Side-chain replacements in a minibinder against Imm1

The target was the immunity protein Imm1 from Actinomycetes, possibly a single domain of it.

Target sequence: MTATRALTADGTVHDSPDAEQLYDLLSELNLTFPFLVVERADGRDPEQHYIQVHLAEDGSCLVEHRDGGPDQHFRAVVGPPYAMKGHDEVAALVTSWARDDGEWRQRGQWQRVRV

Starting binder sequence: SALREELVELAREFIENPNPPPETYERLIRVLEELGGGNLSVEVLTDVGIPPRDAMSIEAMVERFRARNQ

Co-folded model of the target and the binder:
Amino acid sequence: MTATRALTADGTVHDSPDAEQLYDLLSELNLTFPFLVVERADGRDPEQHYIQVHLAEDGSCLVEHRDGGPDQHFRAVVGPPYAMKGHDEVAALVTSWARDDGEWRQRGQWQRVRV
Amino acid sequence: SALREELVELAREFIENPNPPPETYERLIRVLEELGGGNLSVEVLTDVGIPPRDAMSIEAMVERFRARNQ
């Protein structure tokens, strides 16, 4: 089991949240508190090993992960125009990343981006 | 706006350079104050598209800079 920390936009910290907690945190995103960050807490540098979800005004979720440094930053969009089940998809992706089980790589259409 | 673009470019400098010179800190602080009117740096940075985790790191760097230069 890989240790993590979830950081909410309102400043709350959740140590090693499980799948149900991640689902709830993601379901609570709103335009006032629009992001959740989940970082590694297993010895890897948490500033350079994280996944984040940011809810956009159009209802889509911008999902990004950092894999070791600023030049290893990747982005996928989940949501509109098909956003009705996008929440479940984002939760599965983030949970897979937190578990470090590898399936999250196939769950997103990742593009390397300049931050 | 030009100010928002400047914020993005300054933030990228902080993301890529863990030890920016004092001038860069001063410019970032000024731009954050002009755009945010005293609001939290994380909110201002994420509003222009900076990743939230990087925004948190930048805020911590600025807080340490201010503490050092009191």
């Amino acid at each position: 089991m890989t240790a993590t920390r979830a950081l909410t936009a309102d400043g709350t910290v959740h140590d090693s949240p499980d799948a149900e907690q991640l689902y709830d945190l993601l379901s609570e995103l709103n335009l006032t508190f629009p992001f959740l960050v989940v970082e590694r807490a297993d010895g890897r540098d948490p500033e350079q090993h994280y996944i984040q979800v940011h809810l956009a005004e159009d209802g889509s979720c911008l999902v990004e992960h950092r894999d070791g440094g600023p030049d290893q930053h990747f982005r996928a969009v989940v949501g509109p125009p098909y956003a009705m089940k996008g929440h479940d998809e984002v939760a599965a992706l983030v949970t897979s990343w937190a578990r470090d089980d590898g399936e999250w790589r196939q769950r997103g259409q990742w593009q390397r981006v300049r931050v | 706006s030009a100010l928002r673009e400047e914020l993005v470019e300054l933030a990228r400098e902080f993301i890529e350079n863990p030890n920016p010179p004092p001038e860069t800190y001063e410019r970032l602080i000024r731009v954050l104050e002009e755009l945010g009117g005293g609001n939290l740096s994380v909110e201002v940075l994420t509003d222009v598209g900076i990743p939230p985790r990087d925004a948190m790191s930048i805020e911590a760097m600025v807080e340490r800079f201010r503490a050092r230069n009191q």

Every structure and binding effect described here was predicted by computation, and none was measured.

The first candidate had threonine in place of Arg12, in the binder's first helix. The arginine lay against the target's Val115 and like-charged Arg114, and hydrogen-bonded to the Val115 backbone. In the model, binding declined, and the starting design remained the parent. Threonine only grazed Val115, probably being too short to preserve the packing or the hydrogen bond.

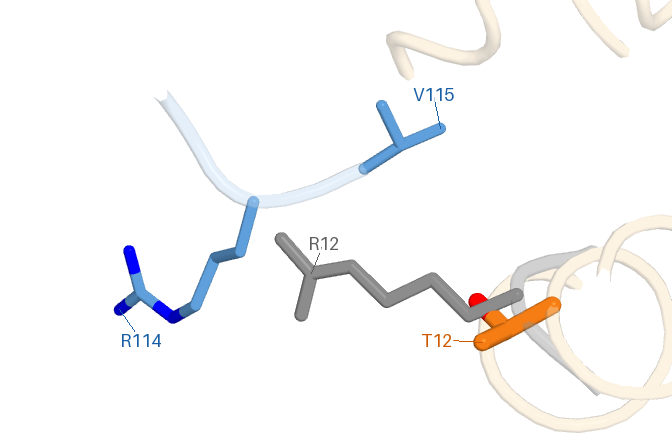
Threonine in place of Arg12 near the target's Arg114 and Val115, with the old side chain gray, the new one orange and target residues blue. Throughout, dashed lines are the polar contacts of just the one model drawn; the description keeps to bonds found in a majority of the models.

The next candidate combined arginine in place of Glu16 in the first helix, glycine in place of Asn39 in a loop, and tyrosine in place of Phe65 in the fourth helix. Glu16 had brushed the target's Arg114, while the other two had no lasting target contact. Binding was predicted to improve, and this candidate became the parent. Arg16 rested on the target's Pro70, formed a salt bridge with Asp71 and took over from Arg12 the hydrogen bond to the Val115 backbone, while the binder's Pro51 lost contact with Val115. Gly39 and Tyr65 stayed clear of the target, so Arg16 was the likeliest contributor, although it was not tested alone.

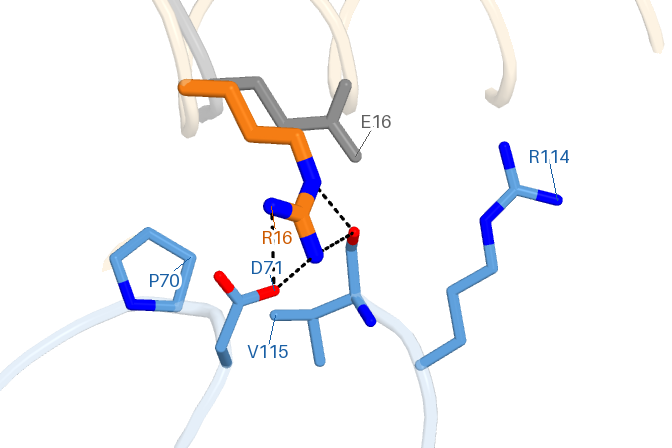
Arginine in place of Glu16, with the target's Pro70, Asp71, Arg114 and Val115.

Serine in place of both Arg12 and Ile15 was then combined with tyrosine in place of Ser57. In the first helix, Arg12 touched the target's Val115, and Ile15 both Pro70 and Val115; in the fourth, Ser57 hydrogen-bonded to the target's Glu47. Predicted binding was judged far worse than the parent's. No reliable arrangement of the complex emerged, and lost packing could not be distinguished from possible crowding by tyrosine.

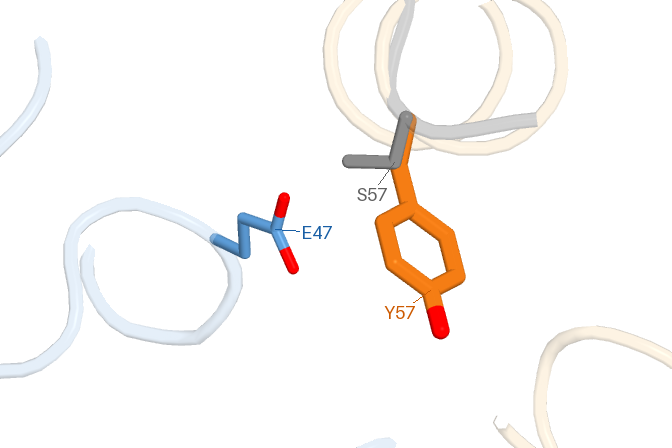
Tyrosine in place of Ser57, overlaid on the parent's pose beside the target's Glu47.

Another candidate had leucine in place of Pro52, which began the fourth helix and sat against the target's Phe35 and Gln52. The calculation flagged a loss of affinity. Leucine reached Phe35 and Val37, and the backbone at binder positions 52 and 53 gained hydrogen bonds to Gln52. However, the binder's Asp54 and Ser57 lost theirs to the target's Tyr50 and Glu47, suggesting that the larger side chain had nudged the helix out of position.

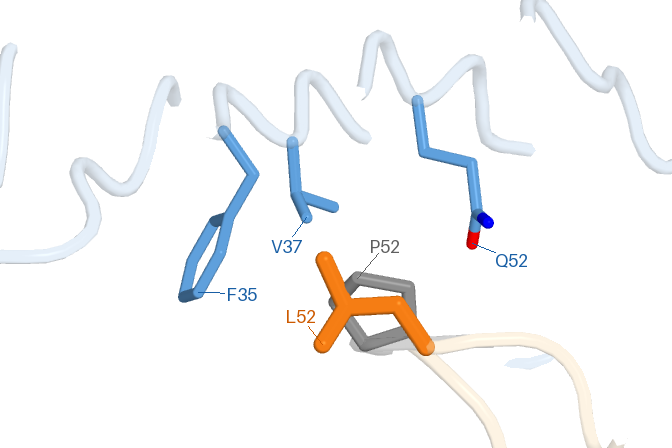
Leucine in place of Pro52, with the target's Phe35, Val37 and Gln52.

Leucine was also tried in place of Arg53. This fourth-helix arginine lay along the target's Val37, Glu47 and Tyr50 and formed a salt bridge with Glu39. For this candidate, computed binding was much lower. The model could not place the binder with confidence. Leucine offered nonpolar surface, but presumably lacked the reach and charge that this acidic site favored.

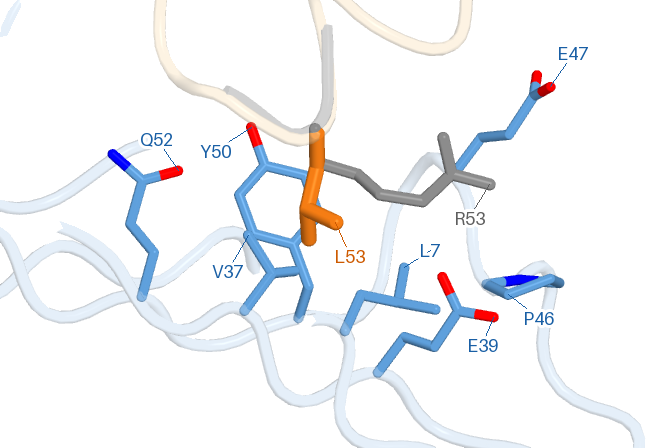
Leucine in place of Arg53, overlaid on the parent's pose among target residues including Val37, Glu39, Glu47 and Tyr50.

One candidate carried leucine in place of Ile15, lysine in place of Arg16 and glutamate in place of Arg53. Ile15 and Arg16 shared the target's Pro70 and Val115, and the two arginines paired with Asp71 and Glu39, respectively. With the parent as baseline, predicted affinity fell sharply. The binder's position became uncertain. An acid facing Glu39 and Glu47 was a plausible liability, but the replacements were not separable here.

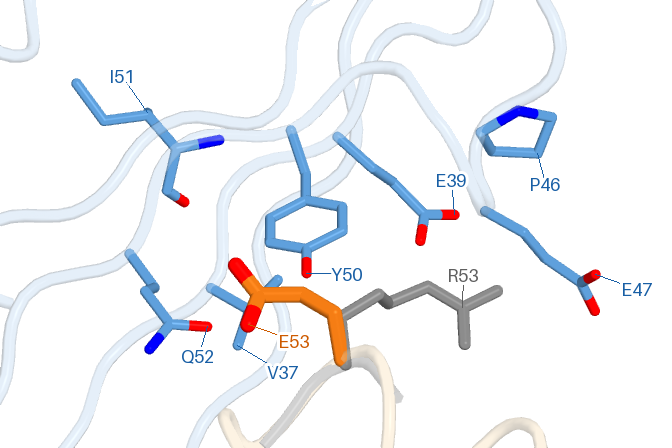
Glutamate in place of Arg53, overlaid on the parent's pose near the target's Val37, Glu39, Glu47 and Tyr50.

Leucine in place of Ile15 was next examined alone, at the contact with the target's Pro70 and Val115. According to the model, binding moved steeply downward. Leucine made no lasting contact, Arg12 left Val115, and Arg16 lost both Pro70 and its salt bridge to Asp71. The two isomers differ in where they branch, so isoleucine's particular shape probably helped seat its neighbors.

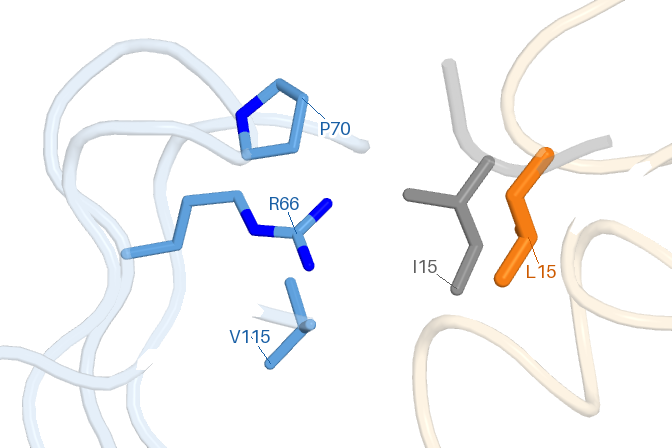
Leucine in place of Ile15, with the target's Arg66, Pro70 and Val115.

A further candidate had methionine in place of Val42, tyrosine in place of Pro51 and serine in place of Met56. Val42, in the third helix, skimmed the target's Phe35; Pro51, in a loop, rested on His73; and Met56, in the fourth helix, covered Leu7 and Phe35. Binding was expected to be severely compromised. No dependable pose was found. Either bulk at position 51 or lost nonpolar cover at 56 could have contributed.

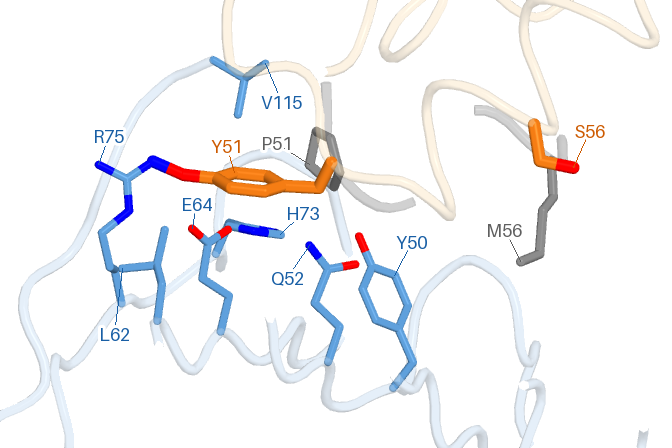
Tyrosine in place of Pro51 and serine in place of Met56, with target residues including Tyr50, Gln52, His73 and Arg75.

Lysine in place of Ile15 put a charged side chain where the parent met the target's Pro70 and Val115. Modelled binding was judged much poorer. Lysine hydrogen-bonded to the Val115 backbone, and Pro51 regained contact with Val115, but the new charge lay near the target's Arg66. Arg12 and Arg16 lost the same contacts as with leucine, which pointed to the missing isoleucine shape, perhaps compounded by repulsion.

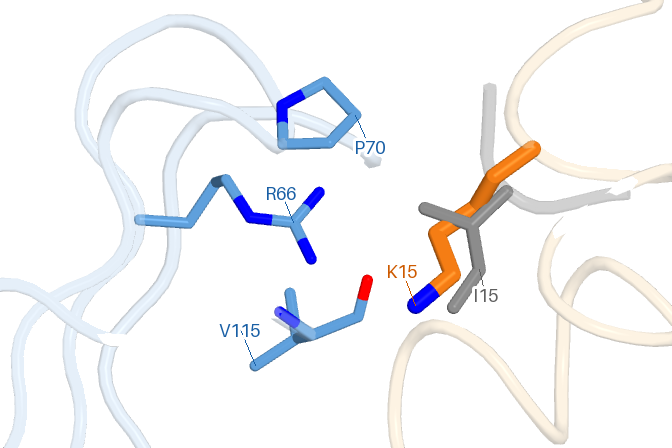
Lysine in place of Ile15, with the target's Arg66, Pro70 and Val115.

Lysine was then put in place of Asp54, a fourth-helix residue that hydrogen-bonded to the target's Tyr50 and formed a salt bridge with Arg66. The prediction signalled a large loss of affinity. The complex had no well-defined arrangement, probably because a short acid suited to both partners had given way to a long side chain repelled by Arg66.

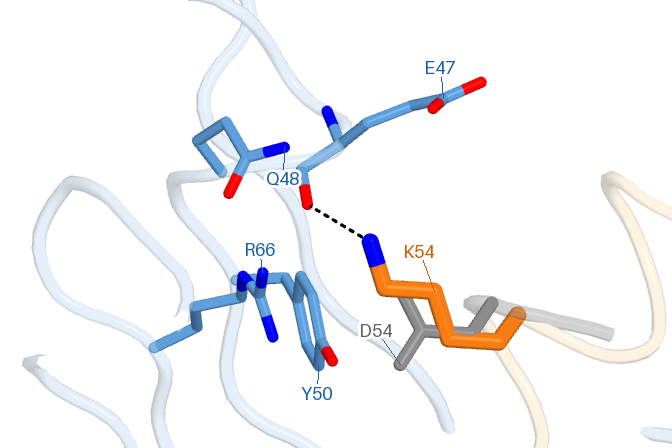
Lysine in place of Asp54, with the target's Glu47, Gln48, Tyr50 and Arg66.

The following candidate had glutamine in place of Arg12, which in the parent touched the target's Val115 and lay close to Arg114. Here, computed binding was about steady, and the parent was kept. Glutamine maintained the packing on Val115. With Arg16 supplying the backbone hydrogen bond, position 12 apparently needed no positive charge.

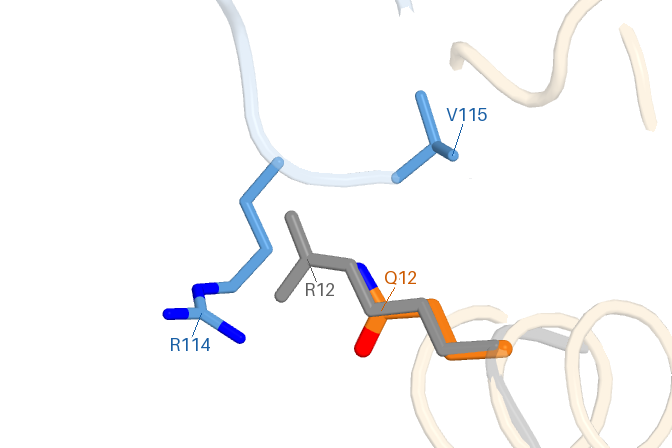
Glutamine in place of Arg12, with the target's Arg114 and Val115.

Glutamate in place of Asp54 lengthened the acid that engaged the target's Tyr50 and Arg66. Relative to the parent, it greatly lowered predicted affinity. Both interactions survived, Pro51 touched Val115, and the Arg53 backbone bonded to the target's Gln52. Yet Arg16 lost Pro70 and its hydrogen bond to Val115, and Ser57 lost Glu47. The extra methylene seemed to preserve local pairing at the cost of shifting the binder.

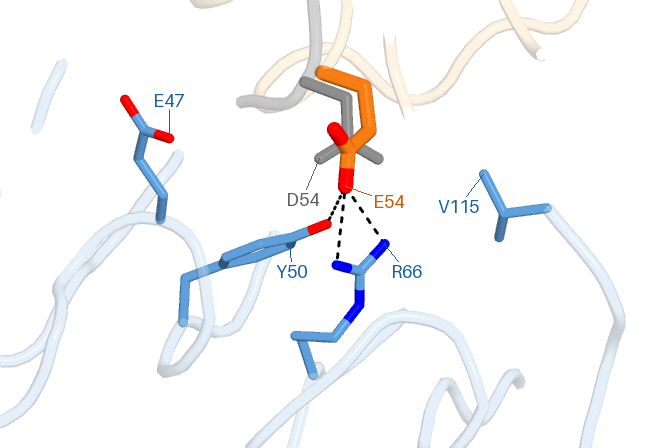
Glutamate in place of Asp54, with the target's Glu47, Tyr50, Arg66 and Val115.

Valine in place of Ile15 and glutamine in place of Arg16 were combined with glutamate in place of Arg53. The old residues held the target's Pro70, Asp71 and Val115 from the first helix, and Val37, Glu39, Glu47 and Tyr50 from the fourth. In the model, binding dropped far below the parent's. No convincing pose remained. Removing both arginines' salt bridges was a likely cause, though valine's share was unknown.

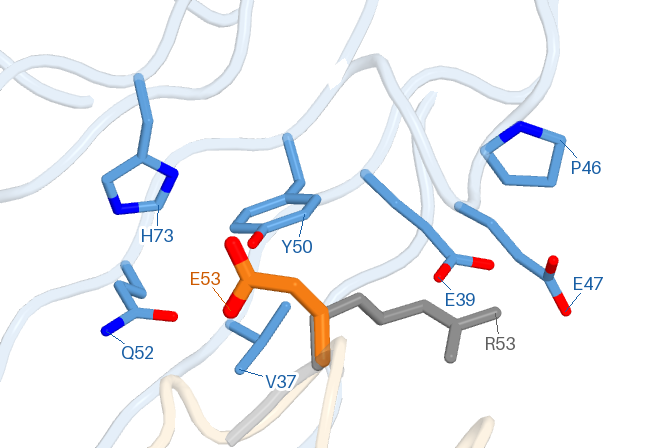
Glutamate in place of Arg53, overlaid on the parent's pose with target residues including Glu39, Glu47, Tyr50 and His73.

Alanine in place of Arg53 trimmed to a methyl group the side chain that spanned the target's Val37, Glu47 and Tyr50 and paired with Glu39. Binding was predicted to suffer. The binder adopted a different pose, with Ala53 against the target's Leu31, Leu55 and Glu57 and a backbone-to-backbone hydrogen bond to Glu57. Together with the leucine result, this suggested that Arg53 helped determine where the binder docked.

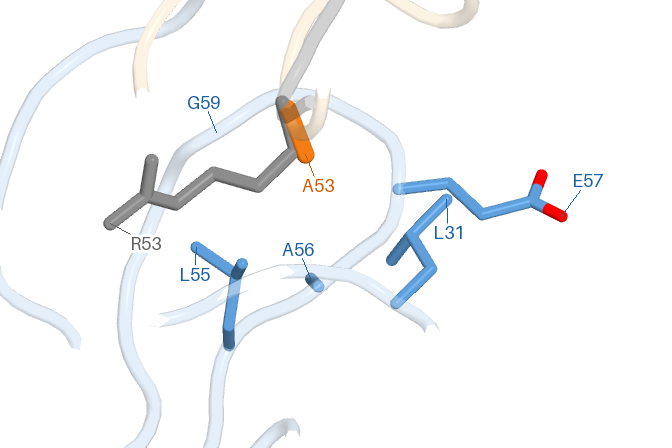
Alanine in place of Arg53, with the parent overlaid on the new pose near the target's Leu31, Leu55 and Glu57.

Another candidate had glutamate in place of Arg16, serine in place of Pro51 and arginine in place of Pro52. Arg16 engaged the target's Pro70, Asp71 and Val115, while Pro51 touched His73 and Pro52 touched Phe35 and Gln52. Its predicted binding was judged far weaker. The model settled on no clear placement. An acid near Asp71 and crowding at position 52 were both possible causes.

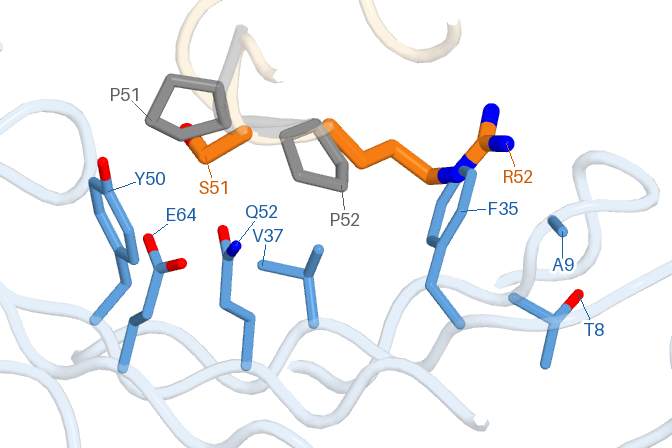
Arginine in place of Pro52 and serine in place of Pro51, overlaid on the parent's pose near the target's Phe35, Val37, Tyr50 and Gln52.

Alanine was then tried in place of Pro52, against the target's Phe35 and Gln52. The calculation indicated a gain in affinity, and this candidate became the parent. Alanine kept the Phe35 contact, and the backbone at binder positions 52 and 53 hydrogen-bonded to Gln52. Unlike proline, alanine has a backbone NH to donate. Leucine had gained these bonds too, but alanine was apparently small enough to leave those of Asp54 and Ser57 intact.

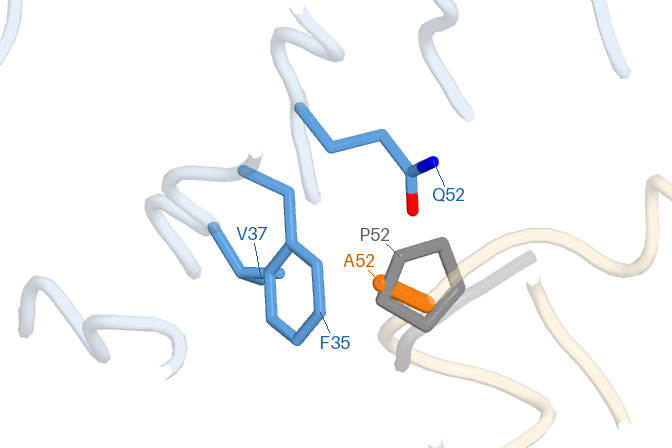
Alanine in place of Pro52, with the target's Phe35, Val37 and Gln52.

Methionine in place of Val42 altered a third-helix residue that now rested on the target's Phe35. For this candidate, predicted binding was essentially level, and valine was retained. Methionine made the same contact, suggesting that either nonpolar side chain sufficed.

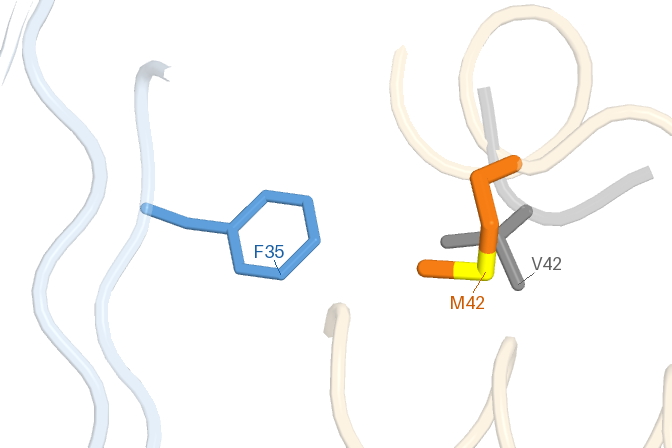
Methionine in place of Val42, beside the target's Phe35.

Histidine was put in place of Arg12, which in this parent lay against the target's Arg114 and Val115. The replacement kept computed affinity near baseline and was not carried forward. Like glutamine, histidine still reached Val115, and giving up the Arg114 contact may have been offset by relief of charge repulsion.

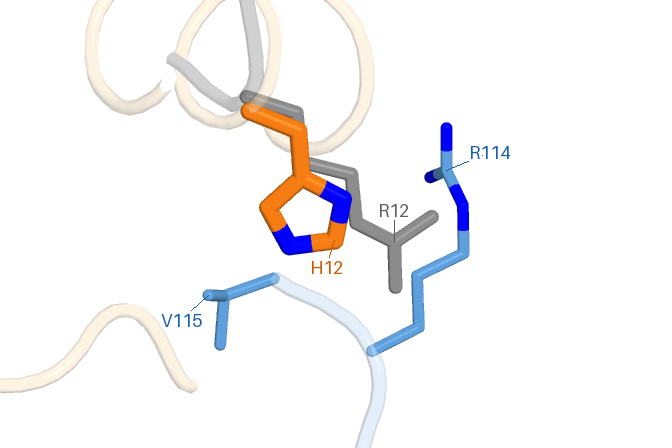
Histidine in place of Arg12, with the target's Arg114 and Val115.

The best design had arginine in place of Glu16, glycine in place of Asn39, alanine in place of Pro52 and tyrosine in place of Phe65. It was predicted to bind far better than the starting design, with a confidently modelled interface.

Final binder sequence: SALREELVELAREFIRNPNPPPETYERLIRVLEELGGGGLSVEVLTDVGIPARDAMSIEAMVERYRARNQ

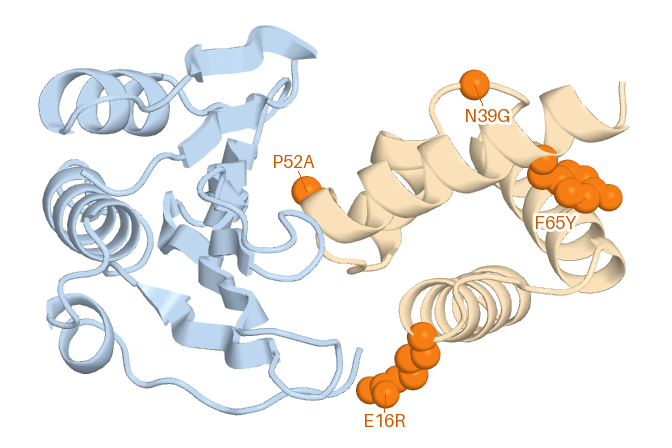
The final complex, with the target pale blue, the binder pale orange and side chains that differ from the start as orange spheres.

The predictions favored a binder that gripped the target with its first and fourth helices. In the first, they favored isoleucine at 15 against the target's Pro70 and Val115, and arginine at 16 to reach Asp71 and the Val115 backbone. Alongside Arg16, position 12 accepted arginine, glutamine or histidine, each able to touch Val115.

In the fourth helix, they favored a small residue with a free backbone NH at 52 beside the target's Gln52, arginine at 53 for Glu39, and aspartate at 54 for Tyr50 and Arg66. The binder's Pro51, Met56 and Ser57 added contacts but were never varied alone, and either valine or methionine at 42 served against the target's Phe35. The predictions disfavored bulk at 52, loss of the arginine at 53, charge reversal at 54, and even the conservative choices of leucine at 15 and glutamate at 54.